The site on this bacterial DUF309 domain-containing protein sets a mixed chemical problem. Tryptophans and tyrosines line a surface formed by several helices, which calls for nonpolar and aromatic side chains. Arginines and aspartates are scattered among those rings, so a charge that suits one spot may be repelled a turn away. Beside the helices lies a proline-rich N-terminal stretch with little charge of its own. A binder had to satisfy all three.

Target, DUF309 domain-containing protein: MSAPVPTTDPGFPAQWLELAEGICERFYEEFPDHDERYGERGRAYCAHDNAYLVAWLVDALGLAGHASFARNVSWLRGLLEARNFPMEAFRRNLTLVGDAVTRVRPDDAETIARLVAAAGES

The starting design was a 93-residue minibinder that met this surface mainly with its second and third helices.

Starting binder: MSLLEKLEETAINILEEVDEENGFENLDDDVLAELLEEVEKLIEDGIERARRRAEEGNETGDERNAAAIRWFERNVRGLLSMAEIALFLDENQ

In silico complex, binder last:
Amino acid sequence: MSAPVPTTDPGFPAQWLELAEGICERFYEEFPDHDERYGERGRAYCAHDNAYLVAWLVDALGLAGHASFARNVSWLRGLLEARNFPMEAFRRNLTLVGDAVTRVRPDDAETIARLVAAAGES
Amino acid sequence: MSLLEKLEETAINILEEVDEENGFENLDDDVLAELLEEVEKLIEDGIERARRRAEEGNETGDERNAAAIRWFERNVRGLLSMAEIALFLDENQ
Repeated sequence: MSAPVPTTDPGFPAQWLELAEGICERFYEEFPDHDERYGERGRAYCAHDNAYLVAWLVDALGLAGHASFARNVSWLRGLLEARNFPMEAFRRNLTLVGDAVTRVRPDDAETIARLVAAAGES
Repeated sequence: MSLLEKLEETAINILEEVDEENGFENLDDDVLAELLEEVEKLIEDGIERARRRAEEGNETGDERNAAAIRWFERNVRGLLSMAEIALFLDENQ
């Protein structure tokens, strides 16, 4: 009885994967009950999902345009909320993503804050 | 082959790969429909953003087009990965 395991995207820059790992370490420090609720596979999804959230935010700062982050997050929120994933934890995860990207893109800090806030308000 | 045709073929190949591995088995119809709709939006956005960036920057046009294709592949696989989360959460409800 095993659910699917996330697939690593070989095209991800190593820096973004490191950011995602750090996001997940902080997330589980703040929500340690998620280890019992979702198990080891939940941690694997956290790392994988946060790599894509980082990519979505970075893409929105450039090629994909600002609106793309909120659109992608809204789709993901719908999937999670319908399946009772805690929205407080999700919104905090978005903030952690923004903080992580700001550390490597400090000149974009105000834009990142706006994009994260807009994505969280839906 | 045009960028549009390459993105469409890329999406089809990825979706067929997942389908052949039974990745859509047990996926709710409404989640699958939303996934396919998002892929279609990504194609349109990728074409427009890639062309505008390549035309406006034009510093490494061919490299920027290749980067746009890589961006598209990453986002399609990201959507598919997020759909797998739905399956995971359903099993753990």

All structures and outcomes below came from a computer model's predictions; no assay measured any of them. Each mutant was compared with the parent, meaning the best design so far.

The first mutant carried three substitutions in helix 3: Arg74Ser, Ala86Leu and Leu89Tyr. In the parent, Arg74 packed on the target's Phe12, Trp16 and Tyr52 and formed a salt bridge with Asp59. Ala86 lay against Arg83, with a hydrogen bond from its own backbone, and Leu89 packed on Tyr38, Leu80 and Arg83. Next to the parent, the triple mutant was predicted to bind the target far worse, and the parent was kept. The model could not place it with confidence, so no new contacts can be read. Serine cannot replace arginine's charge opposite Asp59, which may have contributed, but the three changes were not separated.

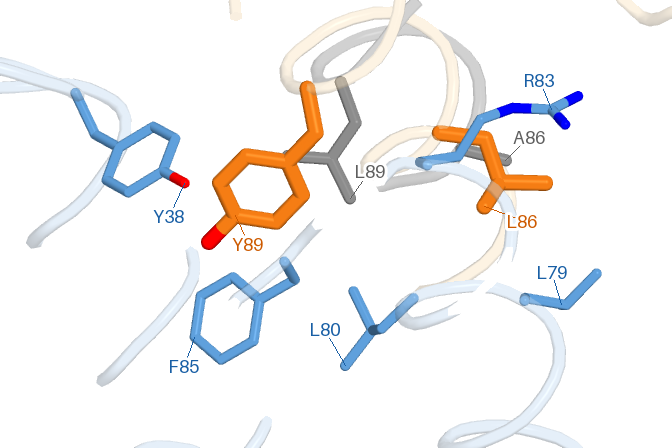
Leu89Tyr and Ala86Leu near target residues Tyr38, Leu79, Leu80, Arg83 and Phe85, with the old side chains gray, the new ones orange and the target's blue. Only one of the repeated predictions is pictured each time, with dashes for its possible hydrogen bonds; some don't hold up in repeat predictions, and the text doesn't count them.

Next came Leu35Phe and Leu42Val in helix 2. Leu35 made only slight contact with the target's Trp75, and Leu42 only slight contact with Arg71. The double mutant's affinity was estimated to be lower than that of the parent, which stayed in place. Phe35 still only grazed Trp75, and Val42 held no steady contact. Farther away, binder Asp28 lost its salt bridge with Arg83, Val31 its packing on Leu79, and Trp71 its hydrogen bond to Asp59. Asn75 gained a hydrogen bond to Asn72, while Arg77 and Ser81 now packed on Tyr52. The edited positions themselves do not explain the result.

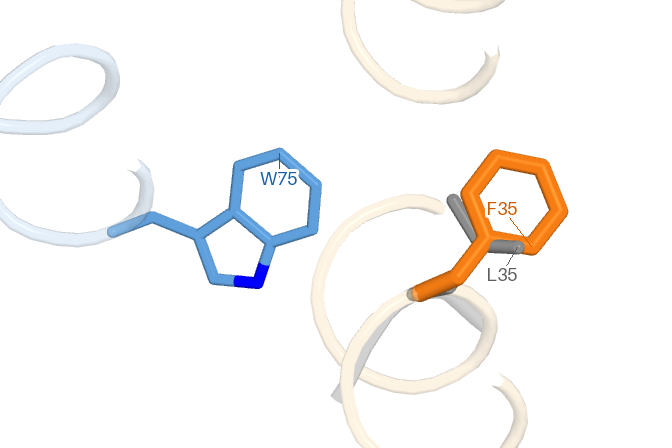
Leu35Phe beside the target's Trp75.

Three substitutions in helix 2 followed: Glu34Ala, Glu38Asp and Arg49Glu. Glu34 had touched Trp75 lightly, Glu38 had packed on that same ring, and Arg49 had packed on Leu63. A decrease in binding was predicted, and the parent was retained. Asp38 still packed on Trp75, Ala34 had no steady contact, and Glu49 made only slight contact with Leu63 and Ala64. Binder Asn75 exchanged its hydrogen bond to Trp56 for one to Asn72. Glutamate's shorter chain probably covered Leu63 less well than arginine's, though the set was tested only together.

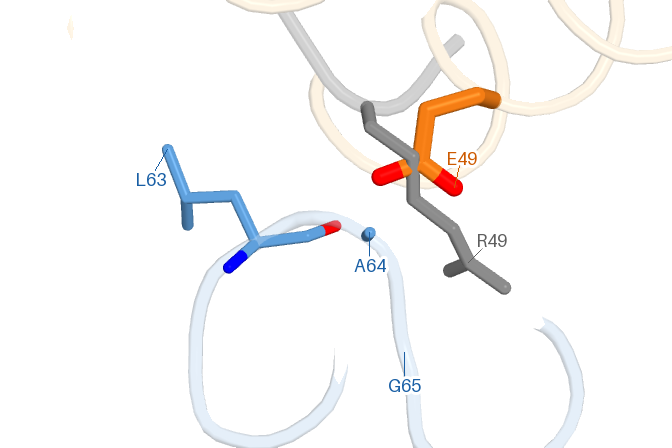
Arg49Glu near the target's Leu63, Ala64 and Gly65.

The next mutant combined Asn13Arg in helix 1 with Glu84Asn in helix 3. Asn13 had no steady contact with the target, while Glu84 packed on Tyr45. Next to the parent, this mutant was predicted to bind better, and it became the new parent. Arg13 still made no steady contact. Asn84 kept Tyr45 and added Pro4, although binder Arg53 lost its packing on Leu63. A neutral side chain may have suited the proline and tyrosine better than a charged one, but a contribution from Arg13 cannot be excluded.

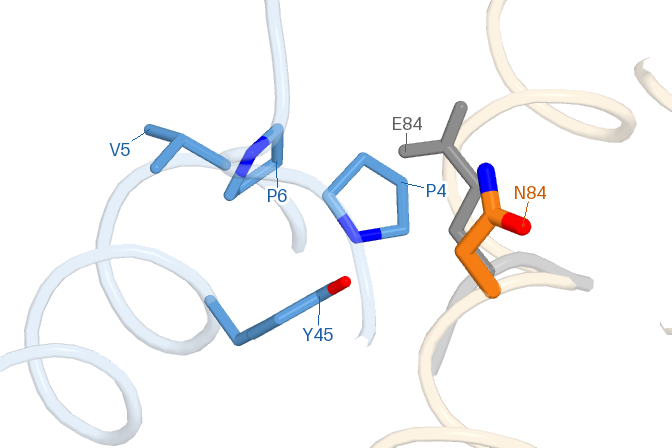
Glu84Asn near the target's Pro4, Val5, Pro6 and Tyr45.

On that parent, Glu34Lys in helix 2 was paired with Glu91Asp near the end of helix 3. Glu34 touched Trp75 lightly. Glu91 packed on Ser2, hydrogen-bonded to the backbone of Ala3 and formed a salt bridge with Arg41. The double mutant's affinity was estimated to be close to that of the parent, which was not replaced. Lys34 still touched Trp75 lightly. Asp91 kept the hydrogen bond to Ala3 but lost the other two contacts, as might be expected of a shorter acid. Either those contacts mattered little or Lys34 offset their loss.

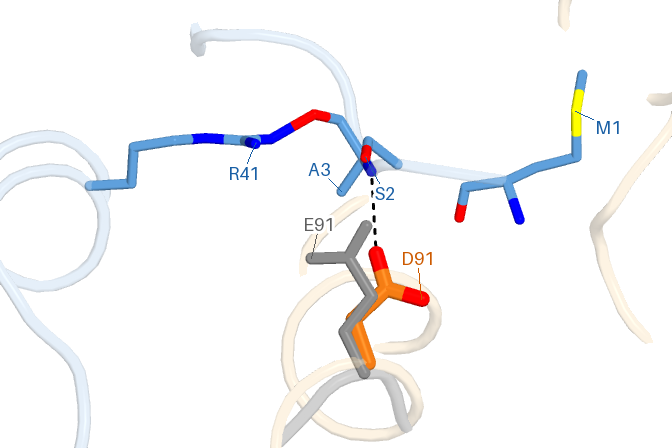
Glu91Asp near the target's Met1, Ser2, Ala3 and Arg41.

Asp45Phe in helix 2 was then combined with Met82Glu and Ala83Lys in helix 3. Asp45 formed a salt bridge with Arg71. Met82 sat among Asp49, Tyr52, Trp56, Trp75 and Leu76, and Ala83 packed on Trp75. A large decrease in binding was predicted, so the parent stood. No trustworthy placement emerged, leaving the new contacts unknown. Glu82 would bring a negative charge to a largely aromatic pocket that also holds Asp49, a likely but unisolated source of trouble.

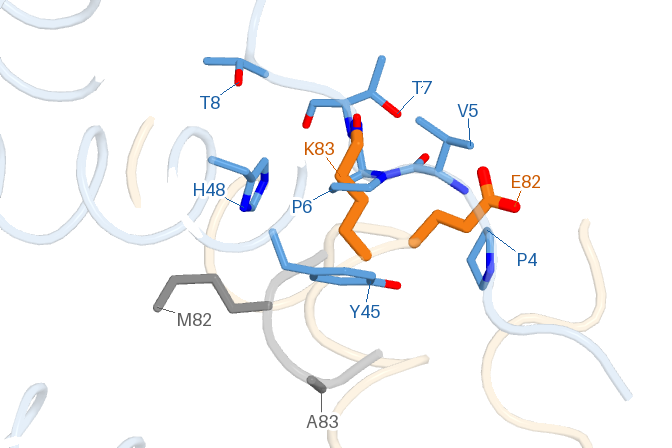
Met82Glu and Ala83Lys, with the mutant laid onto the earlier design's pose, near the target's Pro4, Val5, Pro6, Thr7, Thr8, Tyr45 and His48.

Another helix 3 set was Asn75Asp, Leu79Ile and Glu91Asp. Asn75 hydrogen-bonded to Trp56, Leu79 packed on Trp56 and Trp75, and Glu91 held Ser2, Ala3 and Arg41 as before. Next to the parent, the triple mutant was predicted to bind worse and was set aside. Asp75 gained a salt bridge with Arg71 and a hydrogen bond to Asn72, but it also sat close to Asp59. Ile79 kept both tryptophans, and Asp91 made only slight contact with Met1, Ser2 and Ala3. Elsewhere, Asp28 lost Arg83, Val31 lost Leu79 and Ala83 lost Trp75, against new packing by Arg49 on Ala64, Trp71 on Leu63 and Ala86 on Leu79. Repulsion between Asp75 and Asp59 is a plausible cause.

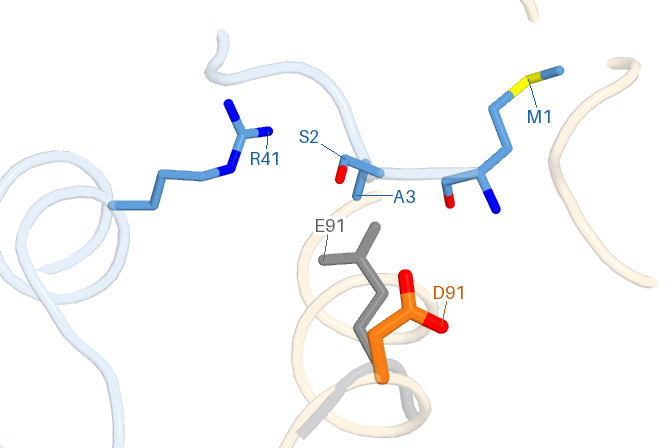
Glu91Asp, in the mutant with Asn75Asp and Leu79Ile, near the target's Met1, Ser2, Ala3 and Arg41.

Lys41Ala in helix 2 was tested with Trp71Phe and Asn75His in helix 3. Lys41 packed on Arg71, Trp71 both packed on and hydrogen-bonded to Asp59, and Asn75 hydrogen-bonded to Trp56. The triple mutant's affinity was estimated to be lower than that of the parent, which remained. Ala41 still packed on Arg71. His75 packed on Trp56 and Asp59 and hydrogen-bonded to the latter, and Arg53 regained Leu63. Phe71 packed on Asp59, but its side chain cannot form tryptophan's hydrogen bond, which may have outweighed the gains.

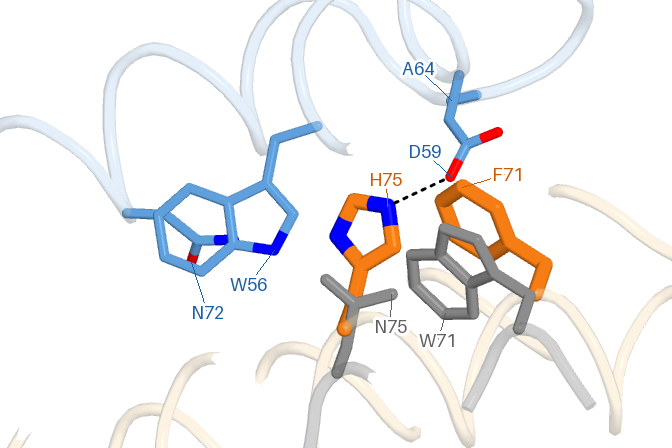
Asn75His and Trp71Phe near the target's Trp56, Asp59, Ala64 and Asn72.

The next substitutions were Met82Tyr, Phe88Lys and Asn92Val, all in helix 3. Met82 occupied the pocket described above, Phe88 packed on Tyr38, Arg41, Gly42 and Tyr45, and Asn92 lightly touched Arg37 and Tyr38. A large decrease in binding was predicted, and the parent was kept. Again the model gave no dependable placement. Lys88 would bring a positive charge toward Arg41, one possible reason among three untested separately.

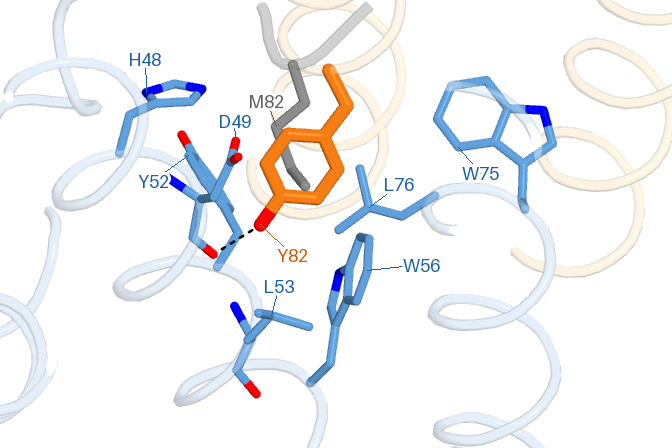
Met82Tyr near the target's His48, Asp49, Tyr52, Leu53, Trp56, Trp75 and Leu76.

In helix 2, Leu35Ile was joined with Arg52Gln. Leu35 packed on Trp75, while Arg52 packed on Leu63 and hydrogen-bonded to its backbone. Next to the parent, the double mutant was predicted to bind worse, and it was not adopted. Both new residues made only slight contact with the same partners. Glutamine is shorter than arginine, which may explain the lost hydrogen bond, though Ile35 also gave up packing.

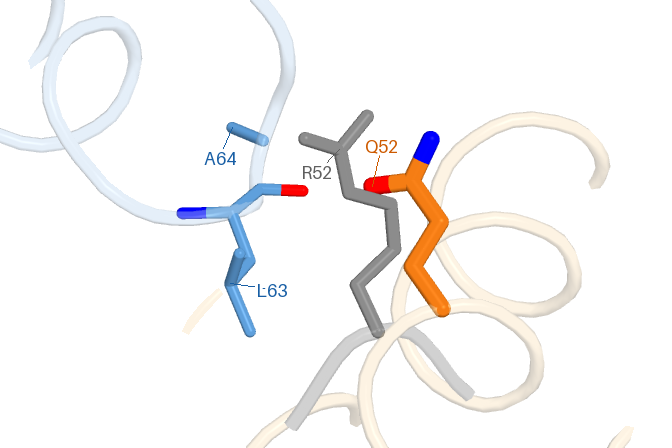
Arg52Gln near the target's Leu63 and Ala64.

Glu48Asp in helix 2 was then paired with Leu89Gly in helix 3. Glu48 touched His66 lightly, whereas Leu89 packed on Tyr38, Leu80, Arg83 and Phe85. The double mutant's affinity was estimated to be lower than that of the parent, which stayed. Neither new residue held a steady contact. Asp28 also lost Arg83, Val31 lost Leu79, and Trp71 no longer packed on Asp59. Glycine has no side chain to fill the space leucine occupied, the likelier weakness of the two.

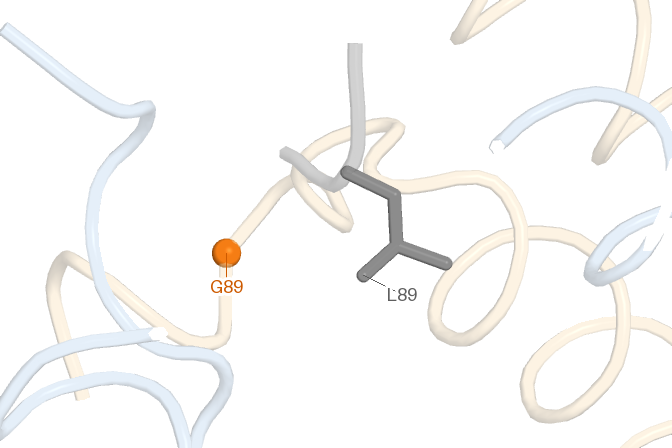
Leu89Gly, with the old binder laid onto the new pose; no target residue is close enough to be drawn.

Glu38Asp and Glu48Arg in helix 2 were combined with Asp90Glu in helix 3. Glu38 formed a salt bridge with Arg71, Glu48 touched His66 lightly, and Asp90 packed on and formed a salt bridge with Arg83. A decrease in binding was predicted, leaving the parent unchanged. Glu90 preserved both interactions, and Arg48 gained a hydrogen bond to the backbone of Ala64. Arg53 also packed on Leu63 and Ala86 on Leu79, but Ala86 lost its backbone hydrogen bond to Arg83. Asp38 only grazed Arg71 and Trp75, perhaps because its side chain is shorter.

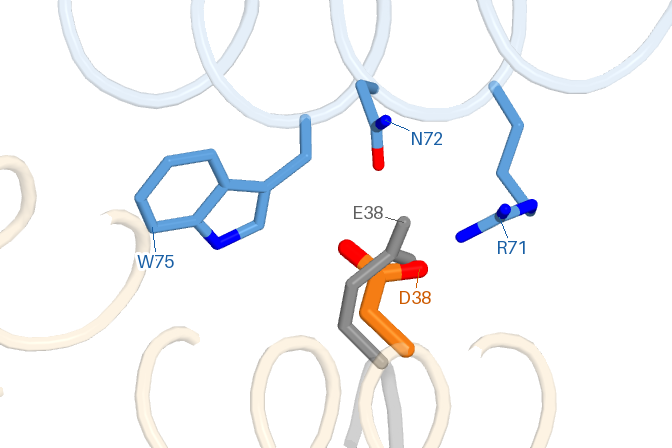
Glu38Asp, in the mutant with Glu48Arg and Asp90Glu, near the target's Arg71, Asn72 and Trp75.

Glu38Arg in helix 2 and Ile85Ala in helix 3 came next. Glu38 held its salt bridge with Arg71, and Ile85 packed on Tyr45 and Leu80. Next to the parent, this mutant was predicted to bind far worse, so it was dropped. Arg38 hydrogen-bonded to Asn72 and packed on Trp75, while Ala85 kept only Tyr45. Arg74 gained Ala55 and Ser81 gained Tyr52, but Lys41 lost Arg71, Leu79 lost Trp56 and Met82 lost Tyr52. Alanine's smaller size may have left a gap, though Arg38 was not tested apart from it.

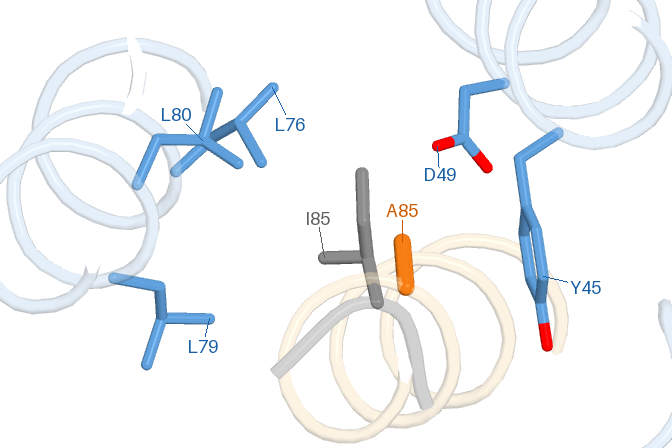
Ile85Ala near the target's Tyr45, Asp49, Leu76, Leu79 and Leu80.

Glu38Asp returned with Asp90Gly. The parent residues were the same two acids, paired with Arg71 and Arg83 respectively. The double mutant's affinity was estimated to be lower than that of the parent, which was retained. Asp38 touched only Trp75, and lightly. Gly90 had no steady contact, Trp71 lost its packing on Asp59, and Arg53 gained Leu63. The loss of the acid facing Arg83 is a reasonable suspect, alongside the shortened residue 38.

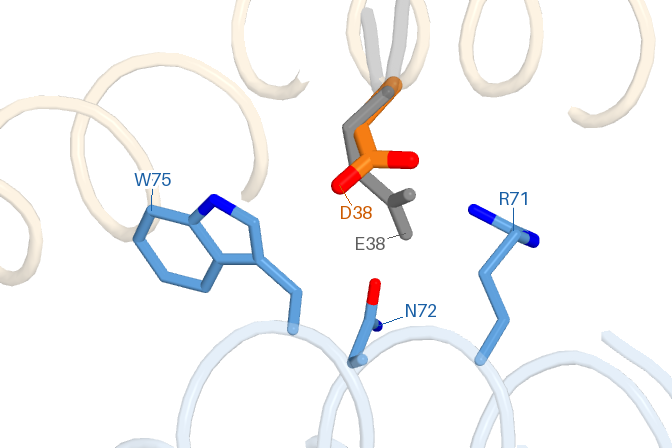
Glu38Asp, in the mutant with Asp90Gly, near the target's Arg71, Asn72 and Trp75.

Asp45Glu and Glu48Gln in helix 2 were joined with Ala83Leu in helix 3. Asp45 formed a salt bridge with Arg71, Glu48 lightly touched His66, and Ala83 packed on Trp75. A large decrease in binding was predicted, and the parent stayed. Glu45 kept its salt bridge, Gln48 lost steady contact, and Leu83 packed on both Trp75 and Leu79. Arg53 gained Leu63 and Ile85 gained Asp49, while Asp28 lost Arg83 and both Glu38 and Lys41 lost Arg71. The contacts at the edited positions do not account for so large a drop.

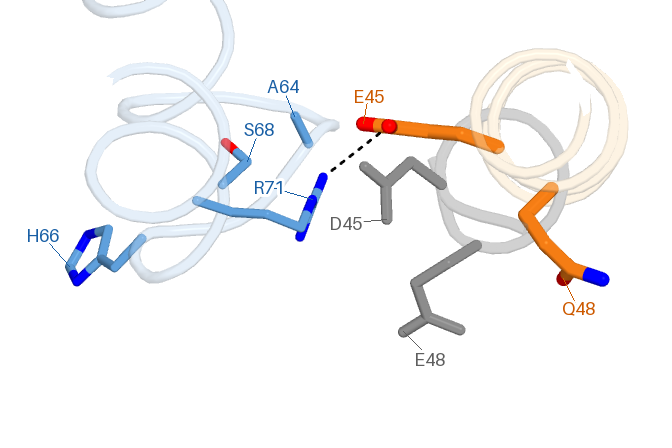
Asp45Glu and Glu48Gln near the target's Ala64, His66, Ser68 and Arg71.

Glu38Leu in helix 2 was paired with Leu79Ala in helix 3. Glu38 had its salt bridge with Arg71, and Leu79 packed on Trp56 and Trp75. Next to the parent, the double mutant was predicted to bind better, and it became the new parent. Leu38 packed on Trp75, Ala79 touched that ring only lightly, and Arg74 lost its salt bridge with Asp59. Nonpolar leucine probably suited the tryptophan, although the pair was not split.

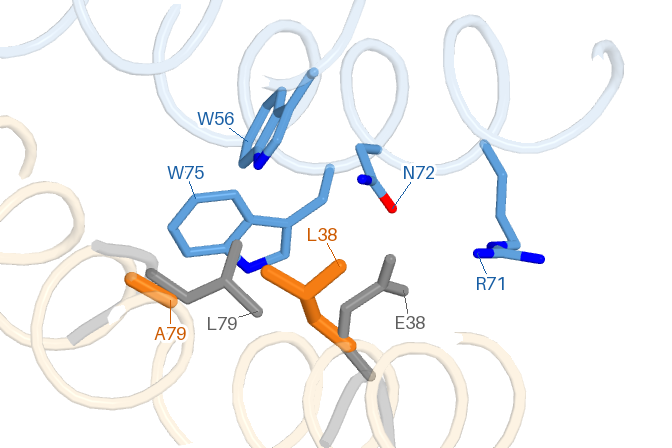
Glu38Leu and Leu79Ala near the target's Trp56, Arg71, Asn72 and Trp75.

Trp71Asn and Ala83Leu, both in helix 3, were made on this new parent. Trp71 hydrogen-bonded to and packed on Asp59, and Ala83 packed on Trp75. The double mutant's affinity was estimated to be lower than that of the parent, which was kept. Asn71 only grazed Asp59, while Leu83 reached Trp75 and Leu79. Asp28 lost Arg83, Asn75 lost its hydrogen bond to Trp56, and Met82 lost His48. Asparagine is much smaller than tryptophan, which may explain the weaker hold on Asp59.

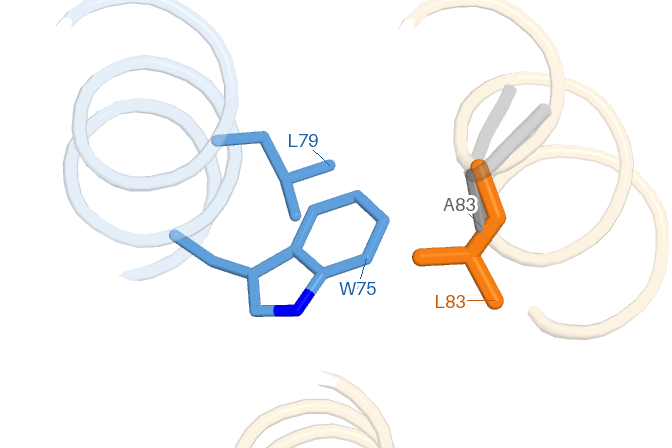
Ala83Leu near the target's Trp75 and Leu79.

Glu34Met and Leu35Met in helix 2 were combined with Asn84Tyr in helix 3. Glu34 and Leu35 each touched Trp75 lightly, and Asn84 packed on Pro4 and Tyr45. An increase in binding was predicted, and the triple mutant replaced the parent. Met34 packed on Trp75, Gly78 and Leu79, with a backbone hydrogen bond to Trp75; Met35 still made only slight contact. Tyr84 packed on Ala3, Val5 and Pro6. Arg74 gained Pro10, and Ile85 gained Val5 and His48, while Ser81 and Met82 lost His48 and Ala83 lost Trp75. The larger nonpolar surfaces of Met34 and Tyr84 may have helped, but their shares are unknown.

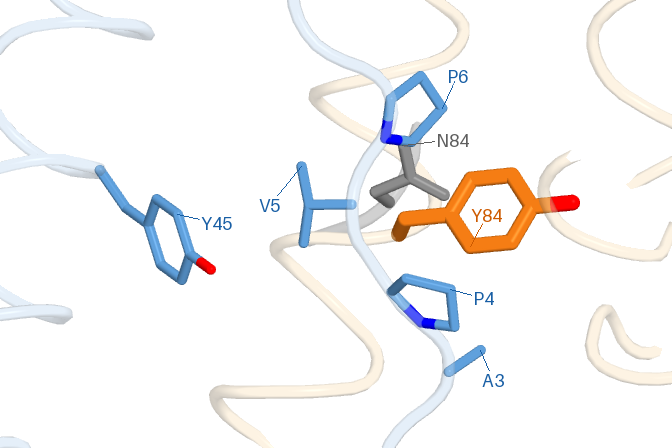
Asn84Tyr near the target's Ala3, Pro4, Val5, Pro6 and Tyr45.

This last mutant was the overall best, predicted to bind far better than the starting design. It differed by Asn13Arg, Glu34Met, Leu35Met, Glu38Leu, Leu79Ala and Glu84Tyr.

Final binder: MSLLEKLEETAIRILEEVDEENGFENLDDDVLAMMLELVEKLIEDGIERARRRAEEGNETGDERNAAAIRWFERNVRGALSMAYIALFLDENQ

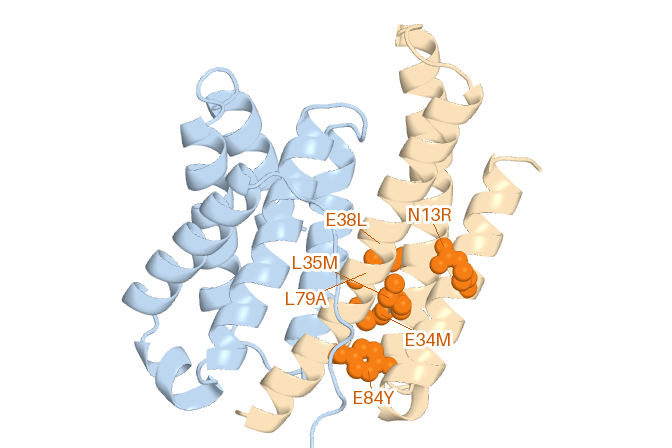
The whole final complex, with the target pale blue, the binder pale orange and the side chains that differ from the start shown as orange spheres.

Taken together, the predictions favored a binder whose second and third helices offered nonpolar surface to the target's rings and kept polar groups for specific partners. Around Trp75, leucine at 38 and methionine at 34 appeared in improved designs. Aspartate at 38 appeared only in weaker mutants, and arginine there in a much weaker one, always with other changes. At 84, neutral asparagine and then tyrosine accompanied gains beside the N-terminal stretch.

Met82, Phe88, Leu89 and Ile85 were best left as nonpolar anchors: every mutant that altered them fared worse, though never through a single substitution. Trp71 and Asn75 likewise had no successful replacement, and an acid at 75 risked repulsion from Asp59. Arginines at 49 and 52 suited the Leu63 region, while acids at 45 and 90 suited Arg71 and Arg83. Arg74 also merited keeping, for its packing on the aromatic residues even where its salt bridge with Asp59 was absent.

The main things to avoid were charges placed among the rings, shortened side chains that no longer reached their partners, and bulk at 83, where leucine gained contacts yet appeared only in weaker mutants. Because substitutions were nearly always tested in groups, these remain preferences to check one at a time, and then in an assay.